The target is a DUF5318 domain-containing protein from Actinomycetota.

Target sequence: MSGDFSRSGNTSELASIDYLLAKKSLLREYKAGQIAKHELCDAHPDLIRAAKSIGMPSGELCEVCGSGDIVHVSYAFGPKLPSHGRCISGSDELARLRATVSQFTCYVVEVCPECHWNHLVRQF

Starting nanobody, numbered sequentially along the chain: QVQLQESGGGLVQPGGSLRLSCAASGDLSNLKKMGWYRQSPGKQRELVATISSDGTTKHVYSVKGRFTISRENAKNAWYLQMNSLKPEDTGVYYCHARFLFNLRSWGQGTQVTVSS

The predicted pose of the binder on its target:
């Protein structure tokens, strides 16, 4: 509630961007044989570790391998944050980050811990 | 969001040269790999060359030694220098960008025609 109201009218930080159509397009290419599984299932080892340790269950099965349980992991990027992103383990950490860092973007990433598929879900 | 715009295509004789340019706009902070693909008539789009954010380049065997991918970070641009062009290089050339987390952007394509 407060986020929507406080972010209306600003540019990228208040305009939550959803990447479902981009994901569906990429999976369509995969299912048509135009892109190899190893090109999609390339999650960085650090992302896989984060997915296994603090991943939030999504309730969805992986569309690439058909068996893995998709989880979400959140990362913050910004000029005063590490270049590889800062993994956010929960809402308390996000709140502290908003209070102490003036500028960042939060990325929510879906990850399959089994086959290592990954894709951006949204940013805010 | 990111937009990519190609330029520099055209008609050239065999053995000639062209330089393709890709100008990128939008948020490029999570850009991981840039590249060029091409599509010849009746064929599937194929990779030509890539350059990673650390500067590492790769070229497919059919263009190695003739084509060179490069980047200019100050202009948010990358280039494909194409030398010793052959008729089989004819096609539409697409600029491509890969970002973190499997996001990708494509340009609209620029025609390259190698013909006497």
């Amino acid at each position: 509630m407060s986020g929507d109201f406080s972010r209306s009218g600003n540019t990228s930080e208040l305009a939550s961007i959803d990447y479902l159509l981009a994901k569906k397009s990429l999976l369509r290419e995969y299912k048509a044989g135009q892109i190899a599984k190893h090109e999609l299932c390339d999650a960085h080892p650090d992302l896989i570790r984060a997915a296994k340790s603090i991943g939030m269950p999504s309730g969805e099965l992986c569309e690439v391998c058909g068996s893995g349980d998709i989880v979400h992991v959140s990362y913050a990027f910004g000029p005063k944050l590490p270049s590889h992103g800062r993994c956010i383990s929960g809402s308390d950490e996000l709140a502290r980050l908003r209070a102490t860092v003036s500028q960042f973007t939060c990325y929510v990433v879906e990850v399959c811990p089994e086959c290592h598929w990954n894709h951006l879900v949204r940013q805010f | 969001q990111v937009q990519l715009q190609e330029s520099g295509g055209g008609l050239v004789q065999p053995g000639g040269s062209l330089r393709l340019s890709c100008a990128a706009s939008g948020d490029l902070s999570n850009l991981k790999k840039m590249g060029w693909y091409r599509q010849s008539p009746g064929k599937q789009r194929e990779l030509v060359a890539t350059i990673s954010s650390d500067g590492t380049t790769k070229h497919v065997y059919s263009v190695k030694g003739r084509f060179t991918i490069s980047r200019e970070n100050a202009k948010n641009a990358w280039y494909l220098q194409m030398n010793s062009l052959k008729p089989e290089d004819t096609g539409v050339y697409y600029c491509h960008a890969r970002f973190l987390f499997n996001l990708r952007s494509w340009g609209q394509g620029t025609q390259v025609t190698v013909s006497s």

All structures and binding outcomes here are computational predictions, and none has been measured experimentally.

Trial 1 changes binder asparagine 30 to histidine in CDR1 and leucine 100 to lysine in CDR3. In the parent, initially the starting nanobody, Asn30 hydrogen-bonds to target Tyr107 and Leu100 rests against target Phe77. Predicted binding is essentially unaffected. His30 keeps the hydrogen bond and lies against both rings, while Lys100 only grazes target Phe77, Ser83 and His84, so gain and loss may offset each other. The parent is retained.

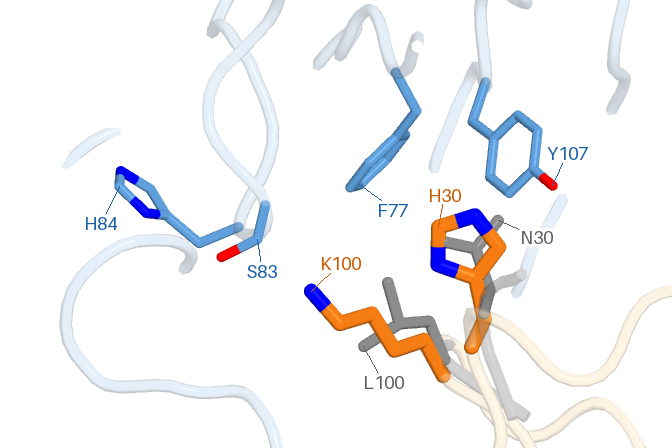
Asparagine 30 to histidine and leucine 100 to lysine near target Phe77 and Tyr107, with old side chains gray, new ones orange and target residues blue. Throughout, dashed lines are the polar contacts of just the one model drawn; the text goes by what most predictions agree on, which may be fewer bonds.

Trial 2 changes leucine 100 to isoleucine and leucine 103 to arginine, both in CDR3. The leucines touch target Phe77 and target Tyr19 and Leu120, respectively. In this variant, the modelled hold on the target is about the same. Ile100 adds target Tyr107, and Arg103 keeps both partners, probably through its aliphatic stem. Neither is carried forward.

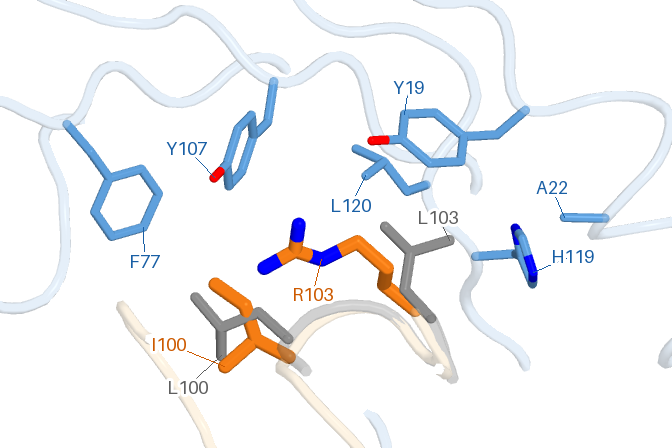
Leucine 100 to isoleucine and leucine 103 to arginine, with target Tyr19, Phe77, Tyr107 and Leu120.

Trial 3 changes leucine 100 to arginine, phenylalanine 101 to leucine and arginine 104 to proline, all in CDR3. Leu100 touches target Phe77, and Arg104 target Leu26. Phe101 sits among target Leu47, Phe77, Tyr107, Val109, His119 and Leu120, forming a backbone hydrogen bond with the last. After these substitutions, the binder shows a large loss in predicted affinity, and the parent stays. No reliable pose emerges; removing the ring and constraining the loop with proline could both contribute.

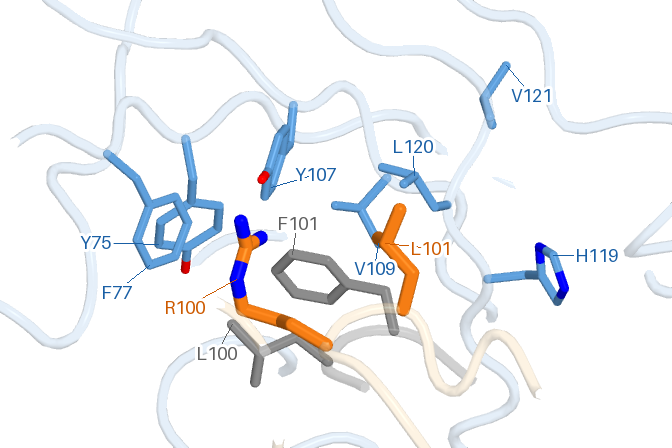
Leucine 100 to arginine and phenylalanine 101 to leucine, overlaid on the parent pose near target Phe77, Tyr107 and Leu120.

Trial 4 changes arginine 98 to phenylalanine in CDR3 and leucine 100, beside target Phe77, to isoleucine. Arg98 forms a salt bridge with target Asp42 and a hydrogen bond to the target Glu39 backbone. According to the model, binding is left about the same, and the parent stays. Phe98 makes no stable contact, but Ile100 reaches target Tyr107, and binder Asn102 gains contacts with target Leu40 and His119. The salt bridge appears dispensable here.

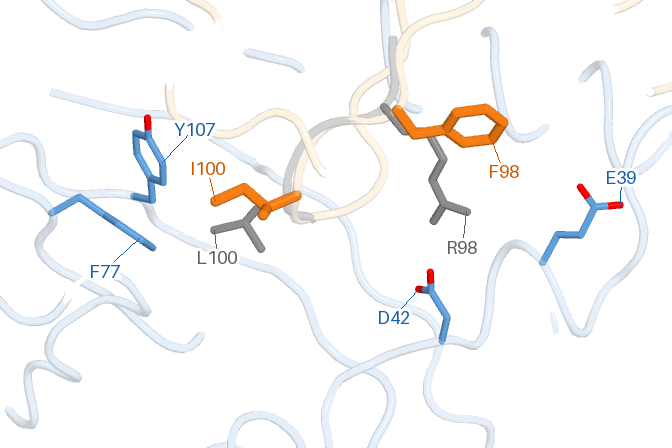
Arginine 98 to phenylalanine and leucine 100 to isoleucine, with target Glu39, Asp42, Phe77 and Tyr107.

Trial 5 changes aspartate 27 to threonine in CDR1, leucine 100 to lysine and phenylalanine 101 to leucine. Asp27 has no stable contact, Leu100 meets target Phe77, and Phe101 occupies the hydrophobic site around target Val109. On this prediction, binding would be weaker, and the variant is dropped. The pose shifts, and Leu101 touches only target Tyr75, Phe77 and Tyr107, without the backbone hydrogen bond. Since Lys100 was tolerated earlier, the missing ring is the likelier cause.

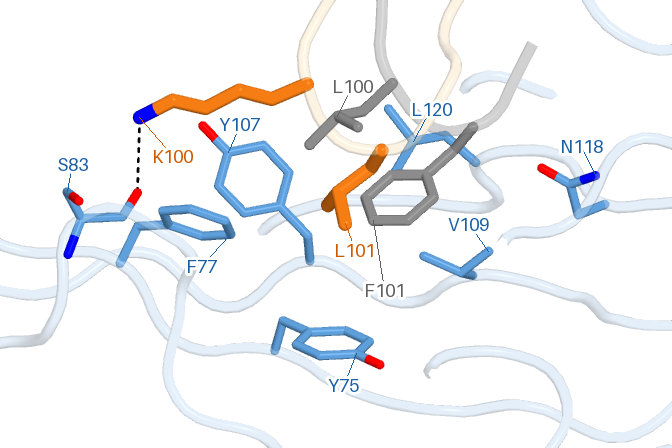
Leucine 100 to lysine and phenylalanine 101 to leucine, with target Tyr75, Phe77 and Tyr107.

Trial 6 changes serine 29 to threonine and asparagine 30 to glutamine in CDR1, and asparagine 102 to arginine in CDR3. Ser29 has no stable contact, and Asn30 bonds to target Tyr107. Asn102 lies against target Leu26 and His119 and hydrogen-bonds to the backbones of target Leu40 and Asn118. This binder is a far weaker predicted hit than the parent and is discarded. It has no dependable pose, perhaps because arginine is too long for the site that asparagine bridges.

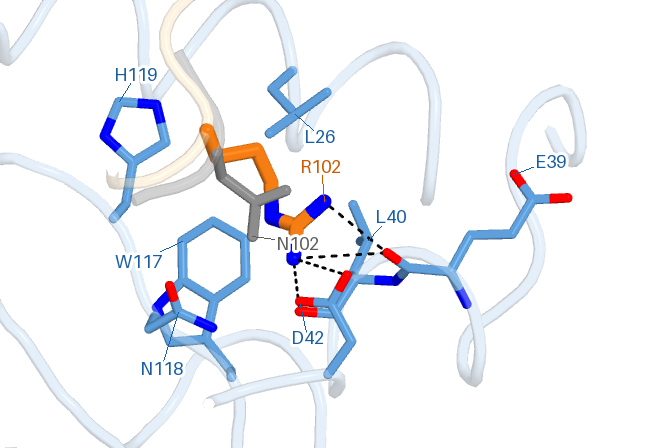
Asparagine 102 to arginine, with target Leu26, Leu40, Asn118 and His119.

Trial 7 changes serine 29 to threonine, arginine 98 to phenylalanine and leucine 103 to phenylalanine. Ser29 is unengaged, Arg98 binds target Glu39 and Asp42, and Leu103 touches target Tyr19 and Leu120. Predicted binding is largely unaffected, so the parent stays. Thr29 and Phe98 make no stable contacts, while Phe103 keeps both partners and adds target Ala22, suggesting room for a larger hydrophobic group.

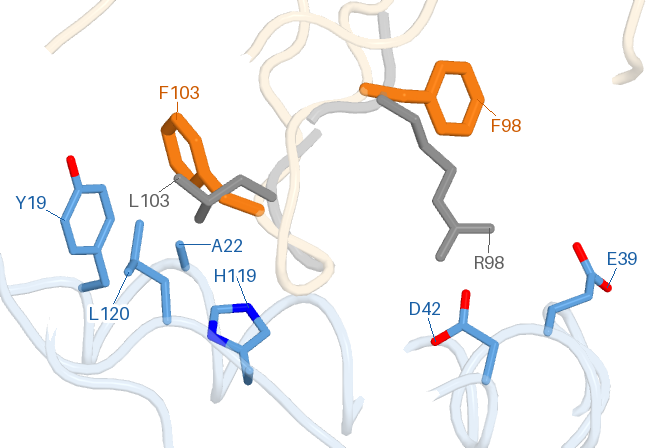
Arginine 98 to phenylalanine and leucine 103 to phenylalanine, with target Tyr19, Ala22, Asp42 and Leu120.

Trial 8 changes asparagine 30 to tyrosine, arginine 98 to tryptophan and asparagine 102 to glycine. The original residues hydrogen-bond to target Tyr107, Glu39, and Leu40 and Asn118, respectively. In this variant, the computed hold is much weaker, and it is set aside. The pose shifts: Tyr30 meets target Phe77, while Trp98 and Gly102 only brush the target. Glycine cannot supply side-chain hydrogen bonds, which may explain part of the loss.

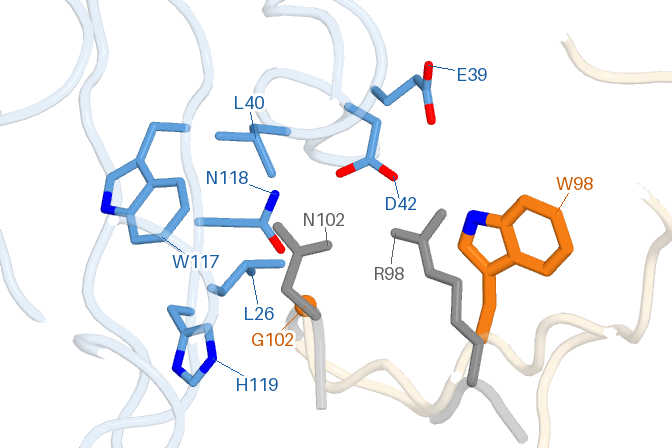
Arginine 98 to tryptophan and asparagine 102 to glycine, with target Leu40, Asp42 and Asn118.

Trial 9 changes arginine 98 to tryptophan and arginine 104 to lysine. Arg98 pairs with target Asp42, and Arg104 leans on target Leu26. After these substitutions, predicted affinity falls below that of the parent, which stays. Trp98 touches target Ile35 instead and Lys104 keeps Leu26, but binder Leu100 and Leu103 lose target Phe77 and Leu120, respectively. Since Phe98 was tolerated, tryptophan's bulk or the change at 104 seems likelier to be responsible than the lost salt bridge.

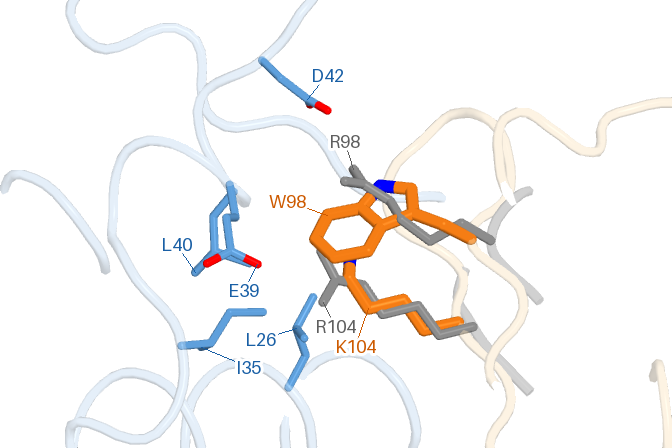
Arginine 98 to tryptophan and arginine 104 to lysine, with target Leu26, Ile35 and Asp42.

Trial 10 changes arginine 98 to lysine and leucine 103 to isoleucine. Arg98 engages target Asp42 and the Glu39 backbone, and Leu103 target Tyr19 and Leu120. According to the model, the pair increases binding, and the variant becomes the parent. All these contacts persist, Lys98 adds a salt bridge to target Glu39, and binder Asn102 gains target Leu40. Lysine may suit the acidic patch better, although the two substitutions are not separated.

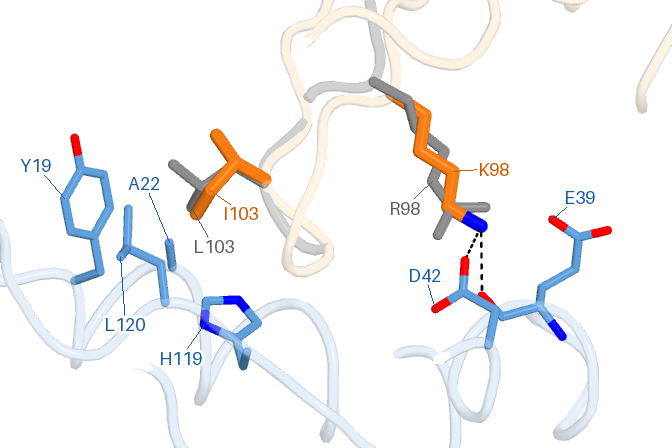
Arginine 98 to lysine and leucine 103 to isoleucine, with target Tyr19, Glu39, Asp42 and Leu120.

Trial 11 changes leucine 100 to asparagine, phenylalanine 101 to asparagine and isoleucine 103 to valine. Together, these residues cover the target surface running from Phe77 through Val109 and Leu120 to Tyr19. On this prediction, binding would be much weaker, and the parent is kept. The model cannot place the variant reliably, plausibly because small polar amides are poor partners for that hydrophobic surface.

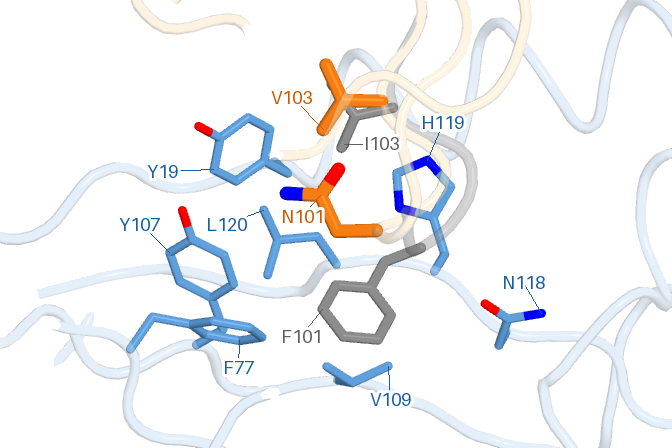
Phenylalanine 101 to asparagine and isoleucine 103 to valine, overlaid on the parent pose near target Tyr19, Val109 and Leu120.

Trial 12 changes lysine 33 to asparagine in CDR1, phenylalanine 101 to asparagine and isoleucine 103 to tyrosine. Lys33 forms a salt bridge with target Glu39, Phe101 fills the hydrophobic site, and Ile103 touches target Tyr19 and Leu120. This binder is a far weaker predicted hit and is discarded. Again no trustworthy pose results, and Asn101, shared with the preceding trial, is the leading suspect.

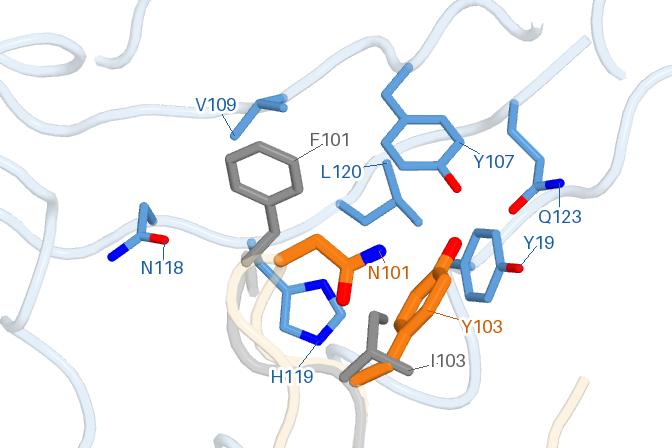
Phenylalanine 101 to asparagine and isoleucine 103 to tyrosine, overlaid on the parent pose near target Tyr19, Val109 and Leu120.

Trial 13 changes asparagine 30 to leucine, lysine 33 to histidine and asparagine 102 to leucine. Asn30 now only grazes target Phe77 and Tyr107, Lys33 pairs with target Glu39, and Asn102 bonds to the target backbone. Predicted binding suffers, and the parent stays. Leu30 lies against both rings, His33 disengages, and binder Lys98 loses target Asp42. Leu102 touches target Leu26, Leu40 and Trp117 without the hydrogen bonds, suggesting that similar size cannot replace the amide.

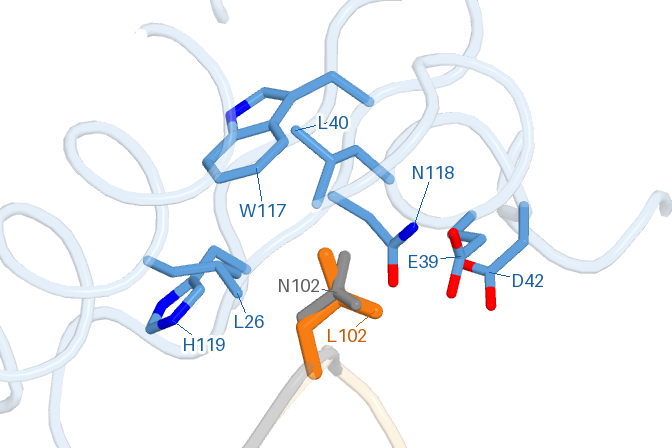
Asparagine 102 to leucine, with target Leu26, Leu40, Trp117 and Asn118.

Trial 14 changes phenylalanine 101 to tyrosine, asparagine 102 to phenylalanine and arginine 104 to isoleucine. Phe101 and Asn102 occupy their sites on either side of target His119, while Arg104 touches target Leu26 and bonds to the Glu39 backbone. In this variant, the modelled hold is much weaker, and it is dropped. The pose is different: Phe102 takes over target Tyr107, Val109 and Leu120, Tyr101 moves to target His44, Asp46 and Tyr75, and Ile104 makes only slight contact. A second ring may pull the loop out of register.

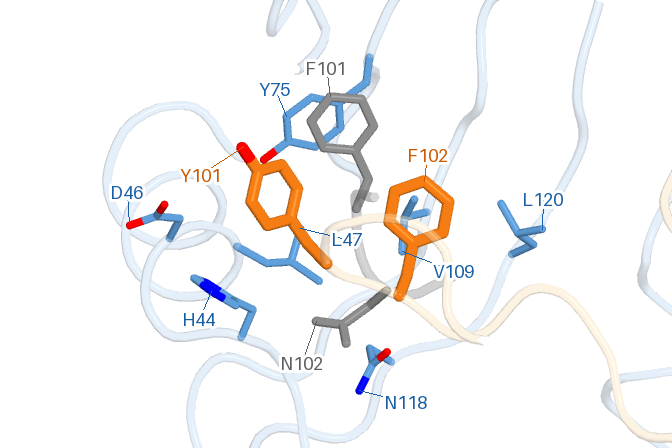
Phenylalanine 101 to tyrosine and asparagine 102 to phenylalanine, with the parent overlaid on the new pose near target His44, Tyr75 and Val109.

Trial 15 changes serine 29 to tryptophan and phenylalanine 101 to tryptophan. Ser29 has no stable contact, whereas Phe101 fills the hydrophobic site. After these substitutions, predicted affinity is on a par with the parent, which stays. Trp29 reaches target Tyr107, and Trp101 preserves the backbone hydrogen bond and every partner except target Leu47. The site appears to accept a larger ring.

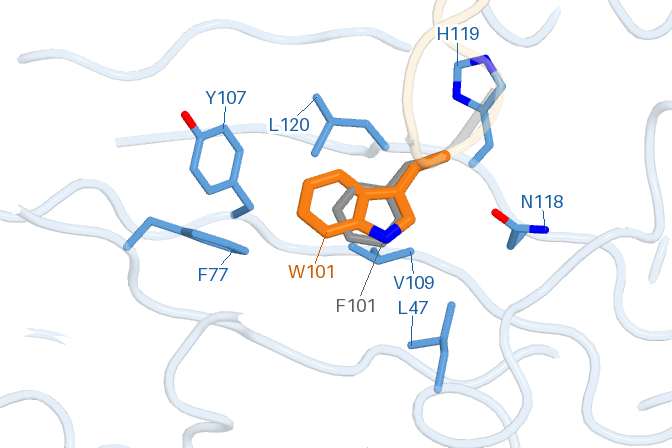
Phenylalanine 101 to tryptophan, with target Leu47, Tyr107, Val109 and Leu120.

Trial 16 changes serine 29 to tryptophan, asparagine 30 to glycine and phenylalanine 101 to tryptophan. Ser29 is unengaged, Asn30 skims target Phe77 and Tyr107, and Phe101 contacts both rings from its site. According to the model, binding increases, and this variant becomes the parent. Trp29 now lies against both rings, while Trp101 keeps target Tyr107, Val109, His119 and Leu120. Only Gly30 distinguishes this from trial 15. It makes no stable contact itself, so it probably gives Trp29 room or backbone freedom.

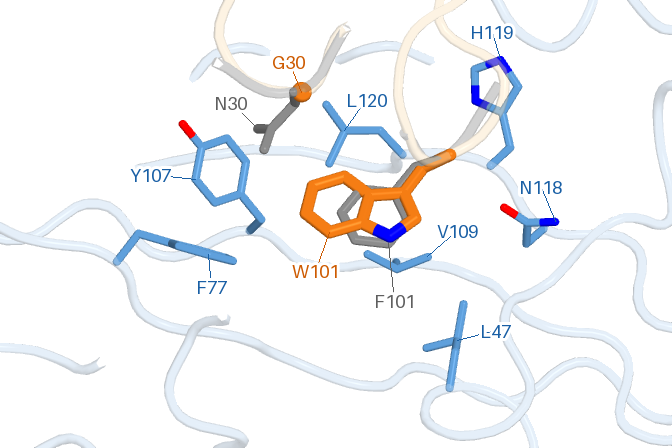
Asparagine 30 to glycine and phenylalanine 101 to tryptophan, with target Phe77, Tyr107, Val109 and Leu120.

Trial 17 changes lysine 32 to leucine and methionine 34 to valine in CDR1, and serine 53 to asparagine in CDR2. Only Lys32 has a stable contact, a salt bridge with target Asp42. On this prediction, binding would be stronger, and all three are carried forward. None of the new residues engages the target, and binder Lys33 also loses its salt bridge to target Glu39. The contacts do not explain the gain.

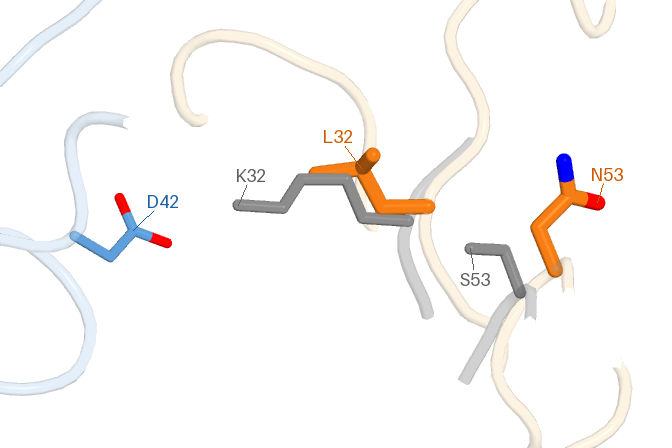
Lysine 32 to leucine and serine 53 to asparagine, with target Asp42.

Trial 18 changes tryptophan 101 to isoleucine and isoleucine 103 to glutamine. Trp101 fills the hydrophobic site and bonds to the target Leu120 backbone, while Ile103 touches target Tyr19 and Leu120. This binder is a far weaker predicted hit, and the parent stays. In a shifted pose, Ile101 keeps most hydrophobic partners but loses the hydrogen bond, Gln103 hardly reaches the target, and binder Asn102 loses its bond to target Leu40. An aliphatic residue at 101 again seems unable to seat the loop.

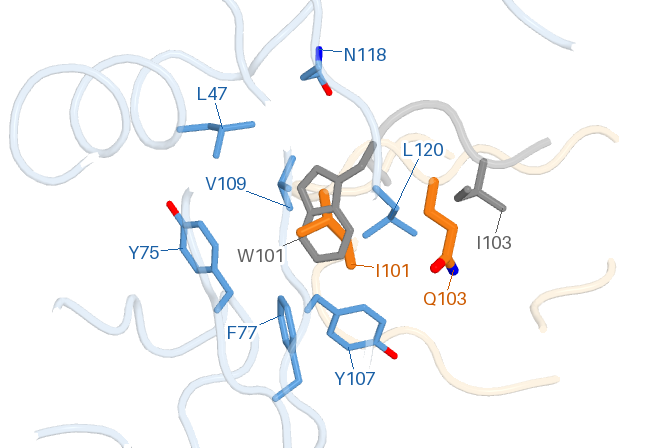
Tryptophan 101 to isoleucine and isoleucine 103 to glutamine, with target Phe77, Tyr107, Val109 and Leu120.

Trial 19 changes asparagine 102 to valine and arginine 104 to tyrosine. Both original residues touch target Leu26 and hydrogen-bond to the target backbone, Asn102 at Leu40 and Asn118 and Arg104 at Glu39. Predicted binding suffers greatly, and the parent is retained. No credible pose is found, possibly because those polar anchors are gone.

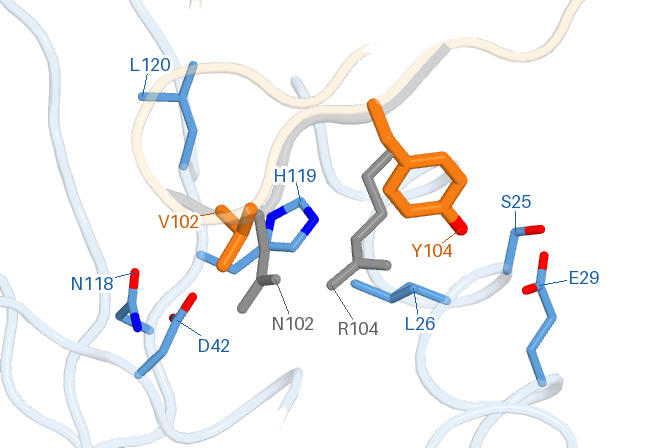
Asparagine 102 to valine and arginine 104 to tyrosine, overlaid on the parent pose near target Leu26, Asn118 and His119.

The best design is that of trial 17, with a confidently modelled interface and far stronger predicted binding than the start. It carries Trp29, Gly30, Leu32, Val34, Asn53, Lys98, Trp101 and Ile103.

Final sequence: QVQLQESGGGLVQPGGSLRLSCAASGDLWGLLKVGWYRQSPGKQRELVATISNDGTTKHVYSVKGRFTISRENAKNAWYLQMNSLKPEDTGVYYCHAKFLWNIRSWGQGTQVTVSS

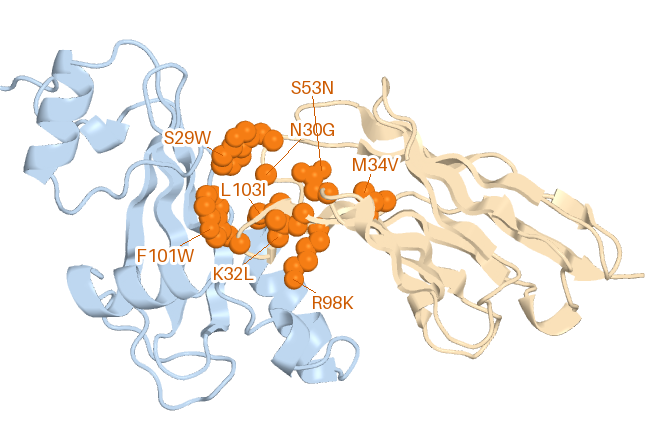
The final complex, with the target pale blue, the binder pale orange and side chains that differ from the start as orange spheres.

For this target, the predictions favor an interface carried by CDR3. Binder position 101 calls for phenylalanine or tryptophan against target Phe77, Tyr107, Val109, His119 and Leu120, with a backbone hydrogen bond to Leu120. Position 102 calls for asparagine, bridging the backbones of target Leu40 and Asn118. Isoleucine suits 103, beside target Tyr19 and Leu120, although other side chains with substantial nonpolar surface are tolerated. Lysine at 98 and arginine at 104 complement the region around target Leu26, Glu39 and Asp42, while position 100 is fairly permissive. In CDR1, tryptophan at 29 is favored together with glycine at 30, and the salt bridges from 32 and 33 appear unnecessary.

The predictions argue against aliphatic or small polar residues at 101, any tested replacement of Asn102, tryptophan at 98 and the loss of Arg104. Every variant with such a change has weaker predicted binding, though always in combination with other substitutions.